The target was a bacterial C_GCAxxG_C_C family protein.

Target sequence: MGKVQDAVSAFESGFNCSQAIVRAYGPDYGLSALDSVRVSCGFGGGMRRADTCGAVTGALMVLGLRFGAQDASDTSAKAAVYSKVAEFQSRFESRCDSVACRDLLGCDISTPHGMEHATSNNLFKAVCPKMVEAAAEILEDMC

Starting binder sequence: GFSERDERAYEVLRRIFRKLRKSDDPEIRELAYEVRRNLNLFILQGDPEALREAAREAYERLRDSDIISEEDVRELREYLQ

Predicted starting complex, target first:
Amino acid sequence: MGKVQDAVSAFESGFNCSQAIVRAYGPDYGLSALDSVRVSCGFGGGMRRADTCGAVTGALMVLGLRFGAQDASDTSAKAAVYSKVAEFQSRFESRCDSVACRDLLGCDISTPHGMEHATSNNLFKAVCPKMVEAAAEILEDMC
Amino acid sequence: GFSERDERAYEVLRRIFRKLRKSDDPEIRELAYEVRRNLNLFILQGDPEALREAAREAYERLRDSDIISEEDVRELREYLQ
């Protein structure tokens, strides 16, 4: 519960979904707290295009820290992390019905109309903490 | 909490959403978004009318198609009765 709740609380305090995840888990794998929030900040809002959810991209960064190859020639480590990425996304999609921000919210927040719909209906409060929680829980099971 | 009938409809509509969002047809993908928006509103507001709206839209659009299963169509029809 500790880091899962820390990630959800970070999102609720104002970090984006990707920052919430990487802030909670990145330091376990050598990424400073400051670098965790800085490297992940651009991935919020589905990379600003309502594409892949920030909780998912944050988790993929953590999987890279945990399992990623340190050497470009290490093809088996590269294959292993790609397998982890595929597994994570499959589990997340099974729990949450999609990996895409626009699918999860039912609107495209990269447009003014979609953003207005999401804010008017409190979708960021209703949906996104659950996505952060799901991503964190899946990560803990896989790491 | 939510009734068992509403919980069942919610799960059927989630299953339908997962099929619709993968469609190459932009009109079907837009239906997926309409379904998702109503599912989110149901969770936020607790009002089963959002579920009925989603079910009605899916049933009317898809009941004669091969996009969802005959069981899904039957479940929607039963919920709307």

All structures and binding effects described here were predicted by computation, and none was measured.

The first variant carried Arg37→Phe, in the binder's second helix. The arginine had rested against the target's Gly106 and His117 and made a hydrogen bond to the Gly106 backbone. The predicted effect on binding was a gain. Phenylalanine gave up the hydrogen bond but kept both neighbours and also reached the target's Asn121 and Leu123, which suggests that this patch suited a flat, nonpolar ring better than a flexible, charged chain. This design became the parent, the best so far, on which later substitutions were made and against which they were judged.

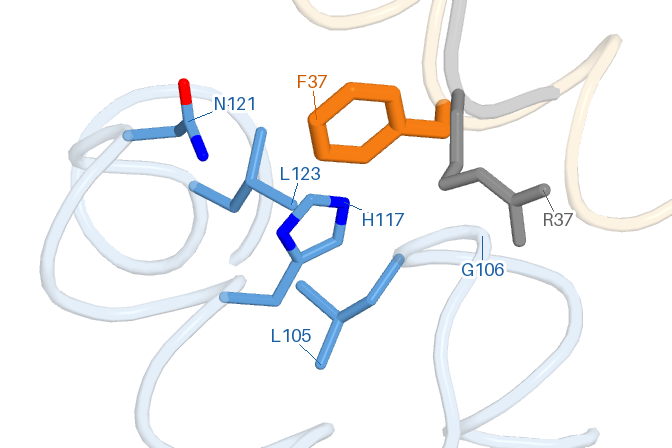
Arg37→Phe, with the old side chain in gray, the new one in orange, and target residues, including Gly106, His117, Asn121 and Leu123, in blue. Each close-up shows one of several predicted models, with close polar atoms joined by dashes; only those that persist from model to model count as bonds in the text.

The next variant combined Phe37→Lys with Leu44→Met, farther along the same helix. Phe37 had occupied the patch just described, and Leu44 had touched the target's Asn122 and Ala126. Modelled binding dropped sharply. Methionine kept the leucine's contacts, whereas lysine retained only His117. Loss of the ring was therefore the likelier cause, although neither substitution was tested alone.

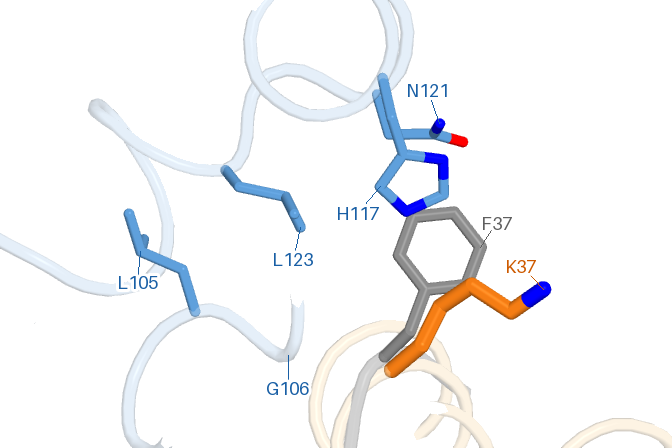
Phe37→Lys beside the target's Gly106, His117, Asn121 and Leu123.

Phe17→Arg, in the binder's first helix, was paired with Leu41→Val in the second. Phe17 had lain against the target's Asp97 and Asp103, and Leu41 against its Asn121. The pair probably impaired binding severely, according to the prediction. The binder could not be placed reliably on the target, so there were no new contacts to interpret, and this variant alone could not separate the two substitutions.

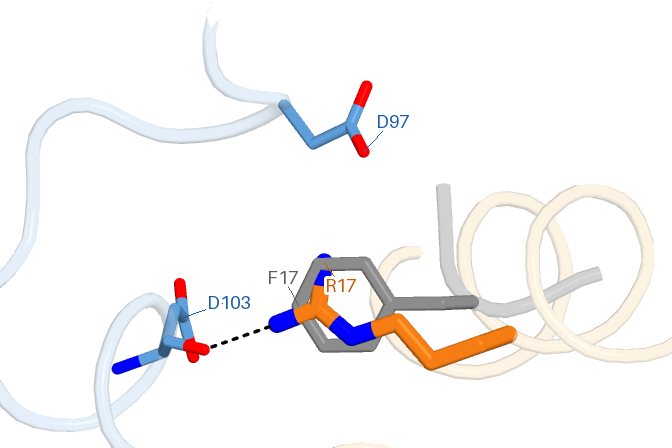
Phe17→Arg with the target's Asp97 and Asp103.

Tyr33→His and Arg36→Tyr were made together in the second helix. Tyr33 had touched the target's Arg102 and Gly106, while Arg36 had lain along Asp97, Leu104 and Gly106, forming a salt bridge with the aspartate. The computed verdict was a large loss of binding, and no trustworthy arrangement of the complex emerged. Tyrosine cannot replace arginine's positive charge, so the missing salt bridge was one plausible contributor.

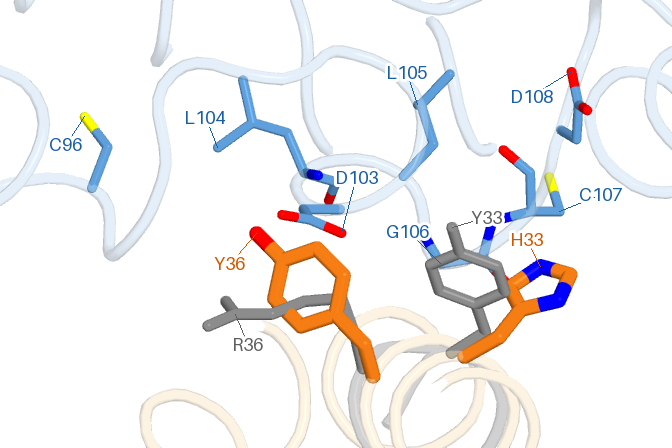
Tyr33→His and Arg36→Tyr, overlaid on the parent's pose, near the target's Asp103, Leu104, Gly106 and Cys107.

Tyr33→Arg replaced only the tyrosine that had leaned on the target's Arg102 and Gly106. Binding held about steady in the model, and the parent was retained. The new arginine touched the target's Gly106 and Cys107 but came close to the like charge of Arg102, and the binder's Leu44 lost contact with Asn122. An aromatic ring was apparently dispensable at position 33.

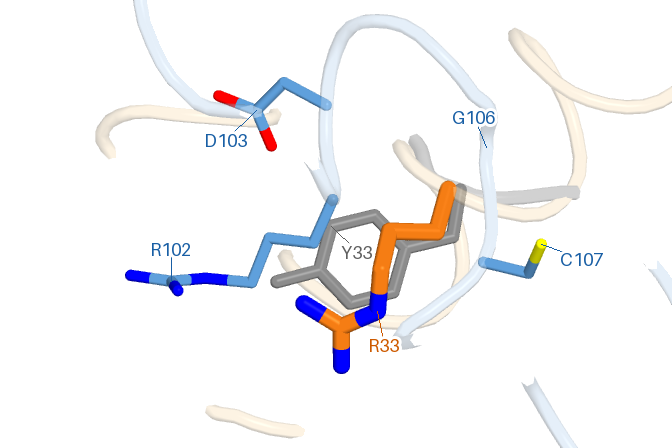
Tyr33→Arg among the target's Arg102, Asp103, Gly106 and Cys107.

Phe17→Arg was then made alone, removing the ring that had covered the target's Asp97 and Asp103. It was predicted to impair binding greatly, and the binder's position was again uncertain. This substitution was thus enough for a large loss without Leu41→Val. An arginine beside two aspartates looks attractive, but the binder's Arg14, Arg18, Arg21 and Arg36 had paired with those acids from the start. Another may have crowded the positive charges while taking away the ring's packing.

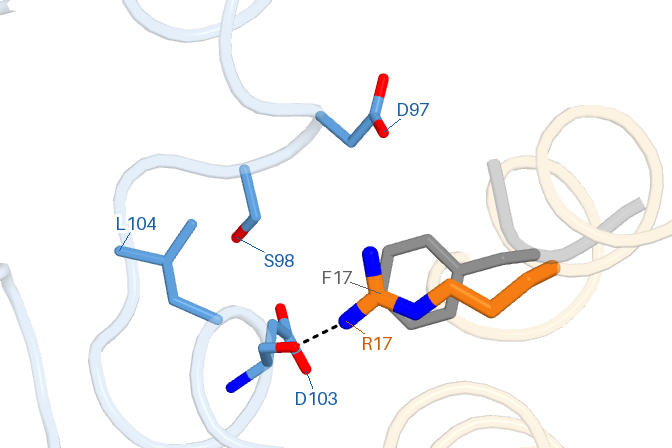
Phe17→Arg facing the target's Asp97, Ser98, Asp103 and Leu104.

Leu41→Lys and Leu44→Phe changed two second-helix leucines, the first of which had touched the target's Asn121 and the second its Asn122 and Ala126. The prediction was essentially no change in binding, and neither was kept. Phe44 lay against the target's Ala126, Val127 and Lys130, while Lys41 only grazed Asn121. Elsewhere, the binder's Gln45 gained a hydrogen bond to the Asn121 backbone, and its Arg14 gained one to the Ser94 backbone and settled against Asp97, but its Phe37 lost Gly106. Gains and losses may have cancelled.

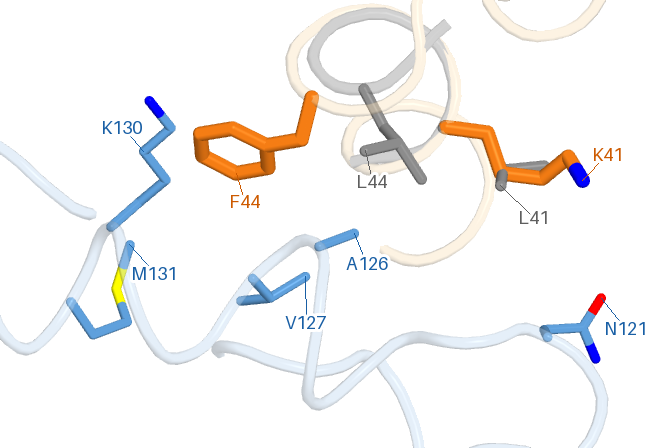
Leu41→Lys and Leu44→Phe, with the parent overlaid on the new pose, near the target's Asn121, Ala126, Val127 and Lys130.

Arg36→His altered the residue that had bridged to the target's Asp97 and touched Leu104 and Gly106. Computed binding fell steeply, leaving no dependable picture of the complex. Histidine is shorter than arginine and mostly uncharged at neutral pH, so it probably could not maintain the salt bridge. Its ring may also have fitted poorly in a space that had held a flexible chain.

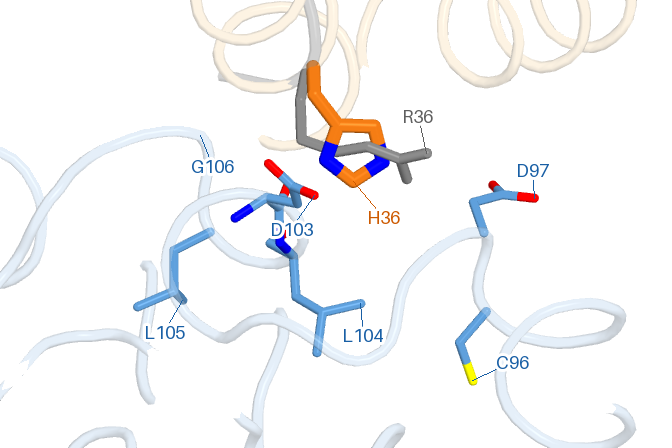
Arg36→His beside the target's Asp97, Asp103, Leu104 and Gly106.

Phe37→Met exchanged the ring that had spanned the target's Gly106, His117, Asn121 and Leu123 for a flexible nonpolar chain. By the model's estimate, it probably weakened binding. Methionine touched only His117, as lysine had. Nonpolar character alone was apparently insufficient here, and the breadth and rigidity of the ring seemed to matter.

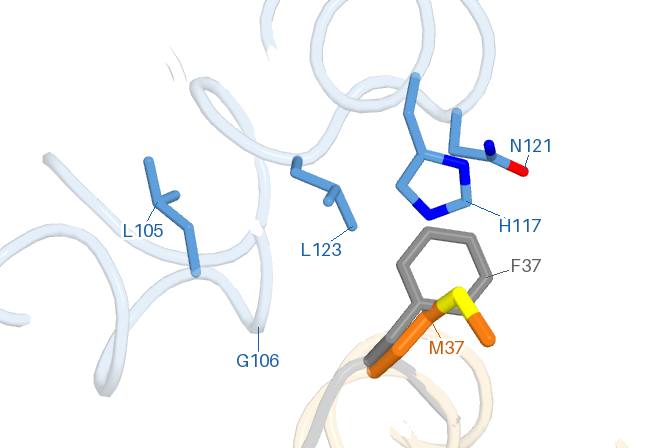
Phe37→Met with the target's Gly106, His117, Asn121 and Leu123.

Leu44→Tyr replaced the leucine that had sat against the target's Asn122 and Ala126. The computed call was a gain in binding, and this variant, carrying Phe37 and Tyr44, became the parent. Tyrosine lay across the target's Ala126, Val127 and Lys130. The binder's neighbouring Gln45 now touched Ala126 and hydrogen-bonded to the Asn121 backbone, although its Leu41 lost Asn121. A ring probably covered this target helix better than leucine did. Phenylalanine had reached the same residues without a net gain, but it had come with Leu41→Lys, so the difference could not be assigned to tyrosine's hydroxyl.

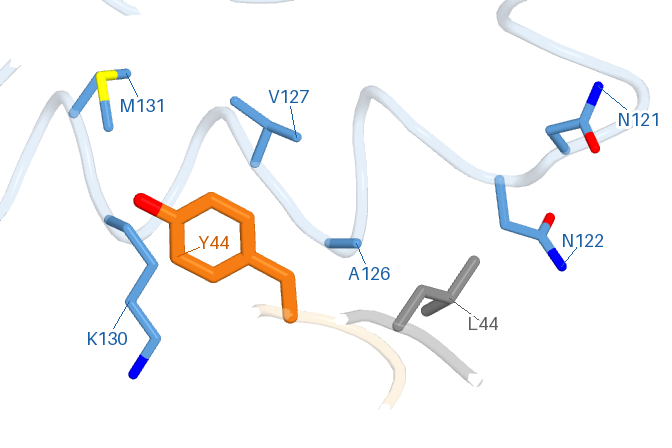
Leu44→Tyr near the target's Asn122, Ala126, Val127 and Lys130.

Phe37→Trp enlarged the ring that had met the target's Gly106, His117, Asn121 and Leu123. Predicted binding dropped a long way. Tryptophan lost Gly106, kept the others and added the target's Cys107 and Ala118. These contacts did not explain so large a loss, though the bulkier ring may have fitted the patch less well. Reaching more of the target was no guarantee of improvement.

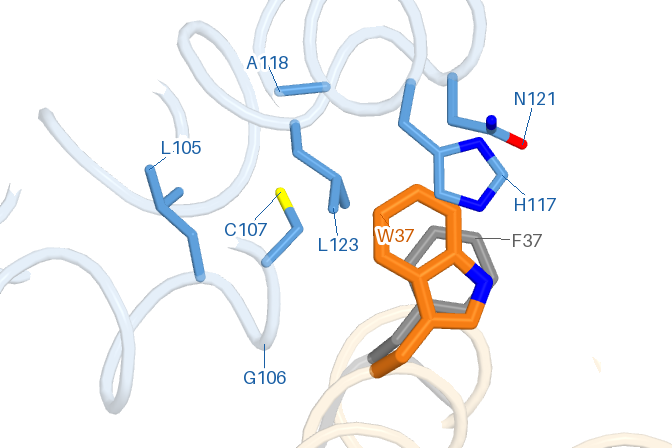
Phe37→Trp among the target's Cys107, His117, Ala118, Asn121 and Leu123.

Arg36→Ala cut back the side chain that had paired with the target's Asp97 and run along Leu104 and Gly106. It was expected from the calculation to impair binding. Alanine merely brushed the target's Asp103 and Gly106, and the lost salt bridge and packing were the likely cost. The decline was milder than with histidine, albeit from a different parent, hinting that an ill-fitting ring cost more than an empty space.

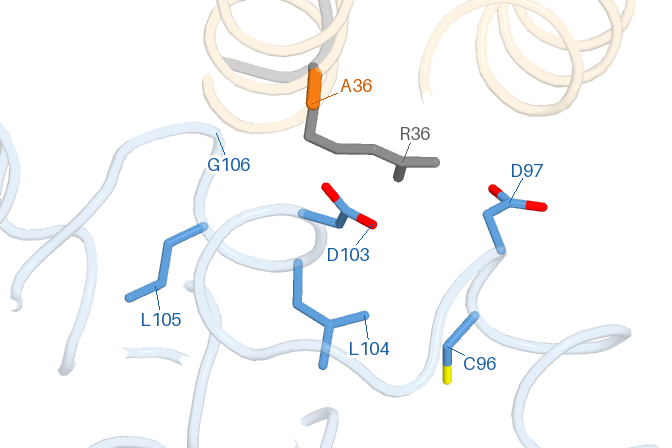
Arg36→Ala facing the target's Asp97, Asp103, Leu104 and Gly106.

Tyr33→Arg was next combined with Tyr44→Gln. Tyr33 had contacted the target's Arg102 and Gly106, and Tyr44 its Ala126, Val127 and Lys130. The predicted result was a loss of binding. Arg33 kept both neighbours, with its charge close to that of Arg102. Gln44 hydrogen-bonded to the target's Asn121 backbone but retained only Ala126 of the tyrosine's partners. The binder's Gln45 lost its hold on Asn121 and Ala126, while its Leu41 regained Asn121. Since Tyr33→Arg had been neutral in an earlier parent, suspicion fell mainly on position 44.

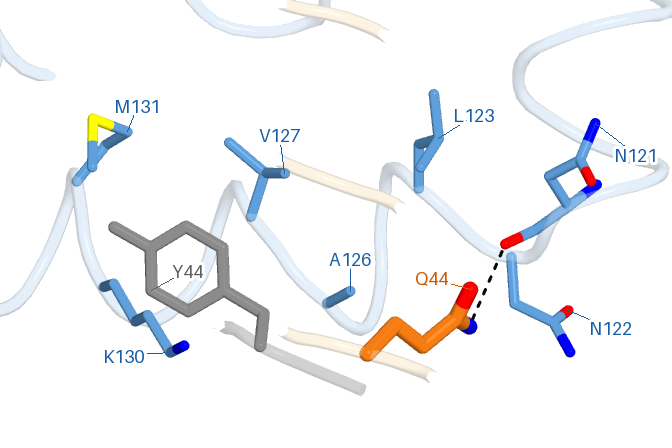
Tyr44→Gln beside the target's Asn121, Ala126, Val127 and Lys130.

Another variant paired Tyr33→Arg with Asp6→Glu in the first helix. Tyr33 had again touched the target's Arg102 and Gly106, whereas Asp6 had made no lasting contact with the target. Binding rose in the model, and both substitutions joined Phe37 and Tyr44 in the new parent. Glu6 also lacked a stable contact, and Arg33 touched only Gly106, without the close approach to Arg102 seen before. Avoiding that repulsion may have made arginine easier to accommodate, but the contacts did not account for the gain, and neither substitution could be credited alone.

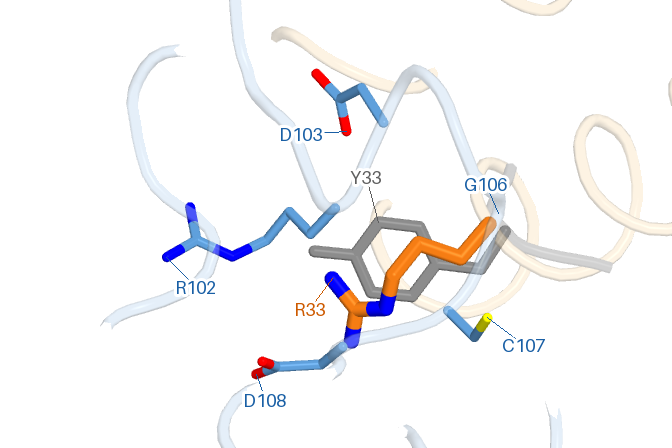
Tyr33→Arg near the target's Arg102, Asp103, Gly106 and Asp108.

Phe17→Leu put a smaller nonpolar side chain where the ring had met the target's Asp97 and Asp103. On the computed evidence, it probably weakened binding greatly. Leucine made no persistent contact with the target. The binder's Arg18 no longer nestled against Asp97, and its Arg21 lost the Glu93 salt bridge and the Ser98 contact, though it gained a hydrogen bond to the Asp103 backbone. Together with the arginine result, this suggested that Phe37's counterpart in the first helix, Phe17, both filled space at the interface and helped position the surrounding arginines.

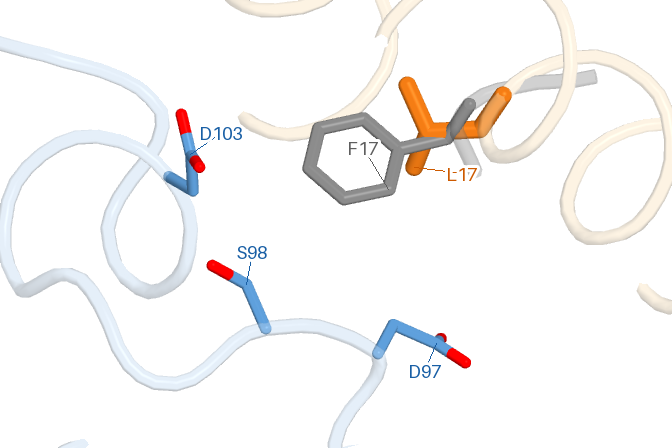
Phe17→Leu with the target's Asp97, Ser98 and Asp103.

Tyr44→Asp placed an acid where the ring had lain over the target's Ala126, Val127 and Lys130. The modelled outcome was a large loss of binding, with no reliable placement of the binder. Although Lys130 offered an opposite charge, aspartate was probably too short and too polar to cover this surface, in keeping with the glutamine variant.

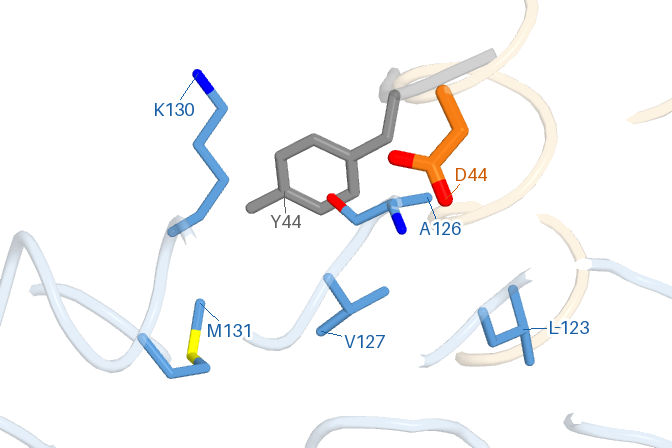
Tyr44→Asp, overlaid on the parent's pose, beside the target's Ala126, Val127 and Lys130.

Lys22→Arg changed a first-helix residue that had only skimmed the target's Glu93. Predicted binding stayed about level, and the parent kept its lysine. Arginine did form a salt bridge with Glu93, but the binder's Arg21 already paired with that acid, and an additional ion pair at the edge of an interface may add little when it competes with water.

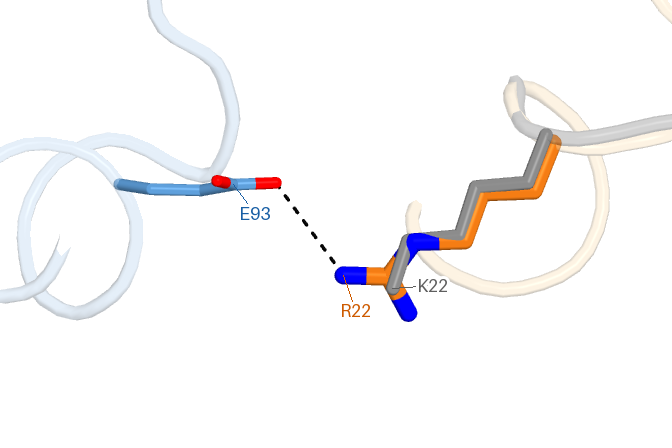
Lys22→Arg and the target's Glu93.

Phe37→Lys was also made with Gln45→Glu. Phe37 had covered the target's Gly106, His117, Asn121 and Leu123, while Gln45 had touched Ala126 and hydrogen-bonded to the Asn121 backbone. The pair was predicted to impair binding severely. Lysine again reached only His117, Glu45 made just glancing contact with Asn121, Asn122 and Ala126, and the binder's Arg33 lost Gly106. Both substitutions may have contributed, since one removed the ring and the other removed an amide able to donate a hydrogen bond.

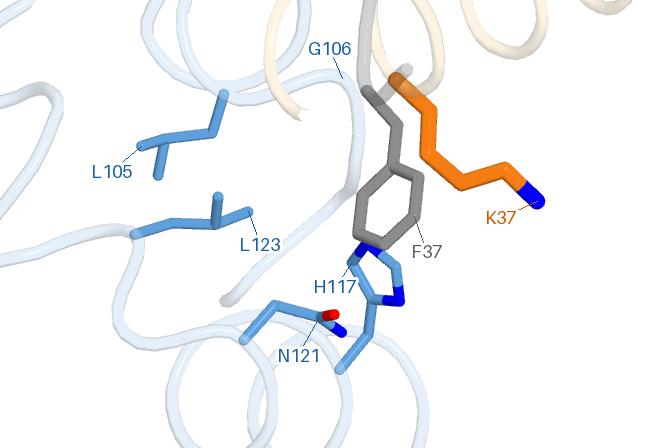
Phe37→Lys facing the target's Gly106, His117, Asn121 and Leu123.

The best design overall carried Asp6→Glu, Tyr33→Arg, Arg37→Phe and Leu44→Tyr. It was predicted to bind far better than the starting binder, and its interface was modelled with confidence.

Final binder sequence: GFSEREERAYEVLRRIFRKLRKSDDPEIRELAREVRFNLNLFIYQGDPEALREAAREAYERLRDSDIISEEDVRELREYLQ

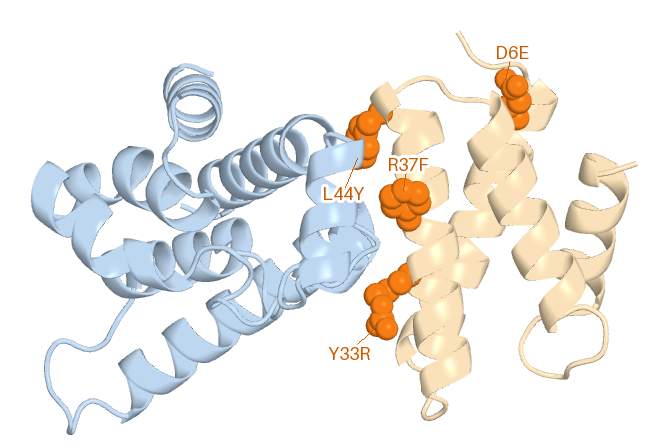
The whole final complex, with the target in pale blue, the binder in pale orange, and the side chains that differ from the start as orange spheres.

The predictions favored a binder that met the target's acidic patch with arginines: Arg14, Arg18 and Arg36 paired with Asp97, and Arg21 with Glu93 and Asp103. Of these, only Arg36 was tested by substitution. They also favored aromatic rings at three binder positions, with phenylalanine at 17 over Asp97 and Asp103, phenylalanine at 37 across Gly106, His117, Asn121 and Leu123, and tyrosine at 44 along Ala126, Val127 and Lys130. The binder's Asn40 and Gln45 added hydrogen bonds to the target backbone, the former at Leu104 and Leu105 and the latter at Asn121, though neither was varied alone. Position 33 accepted tyrosine or arginine, and position 22 lysine or arginine.

The predictions disfavored arginine or leucine at 17, histidine or alanine at 36, a flexible chain or the larger tryptophan at 37, and smaller polar side chains at 44, especially aspartate. On this target, they favored keeping a well-fitted ring over trading it for a charge, even when an opposite charge lay close by.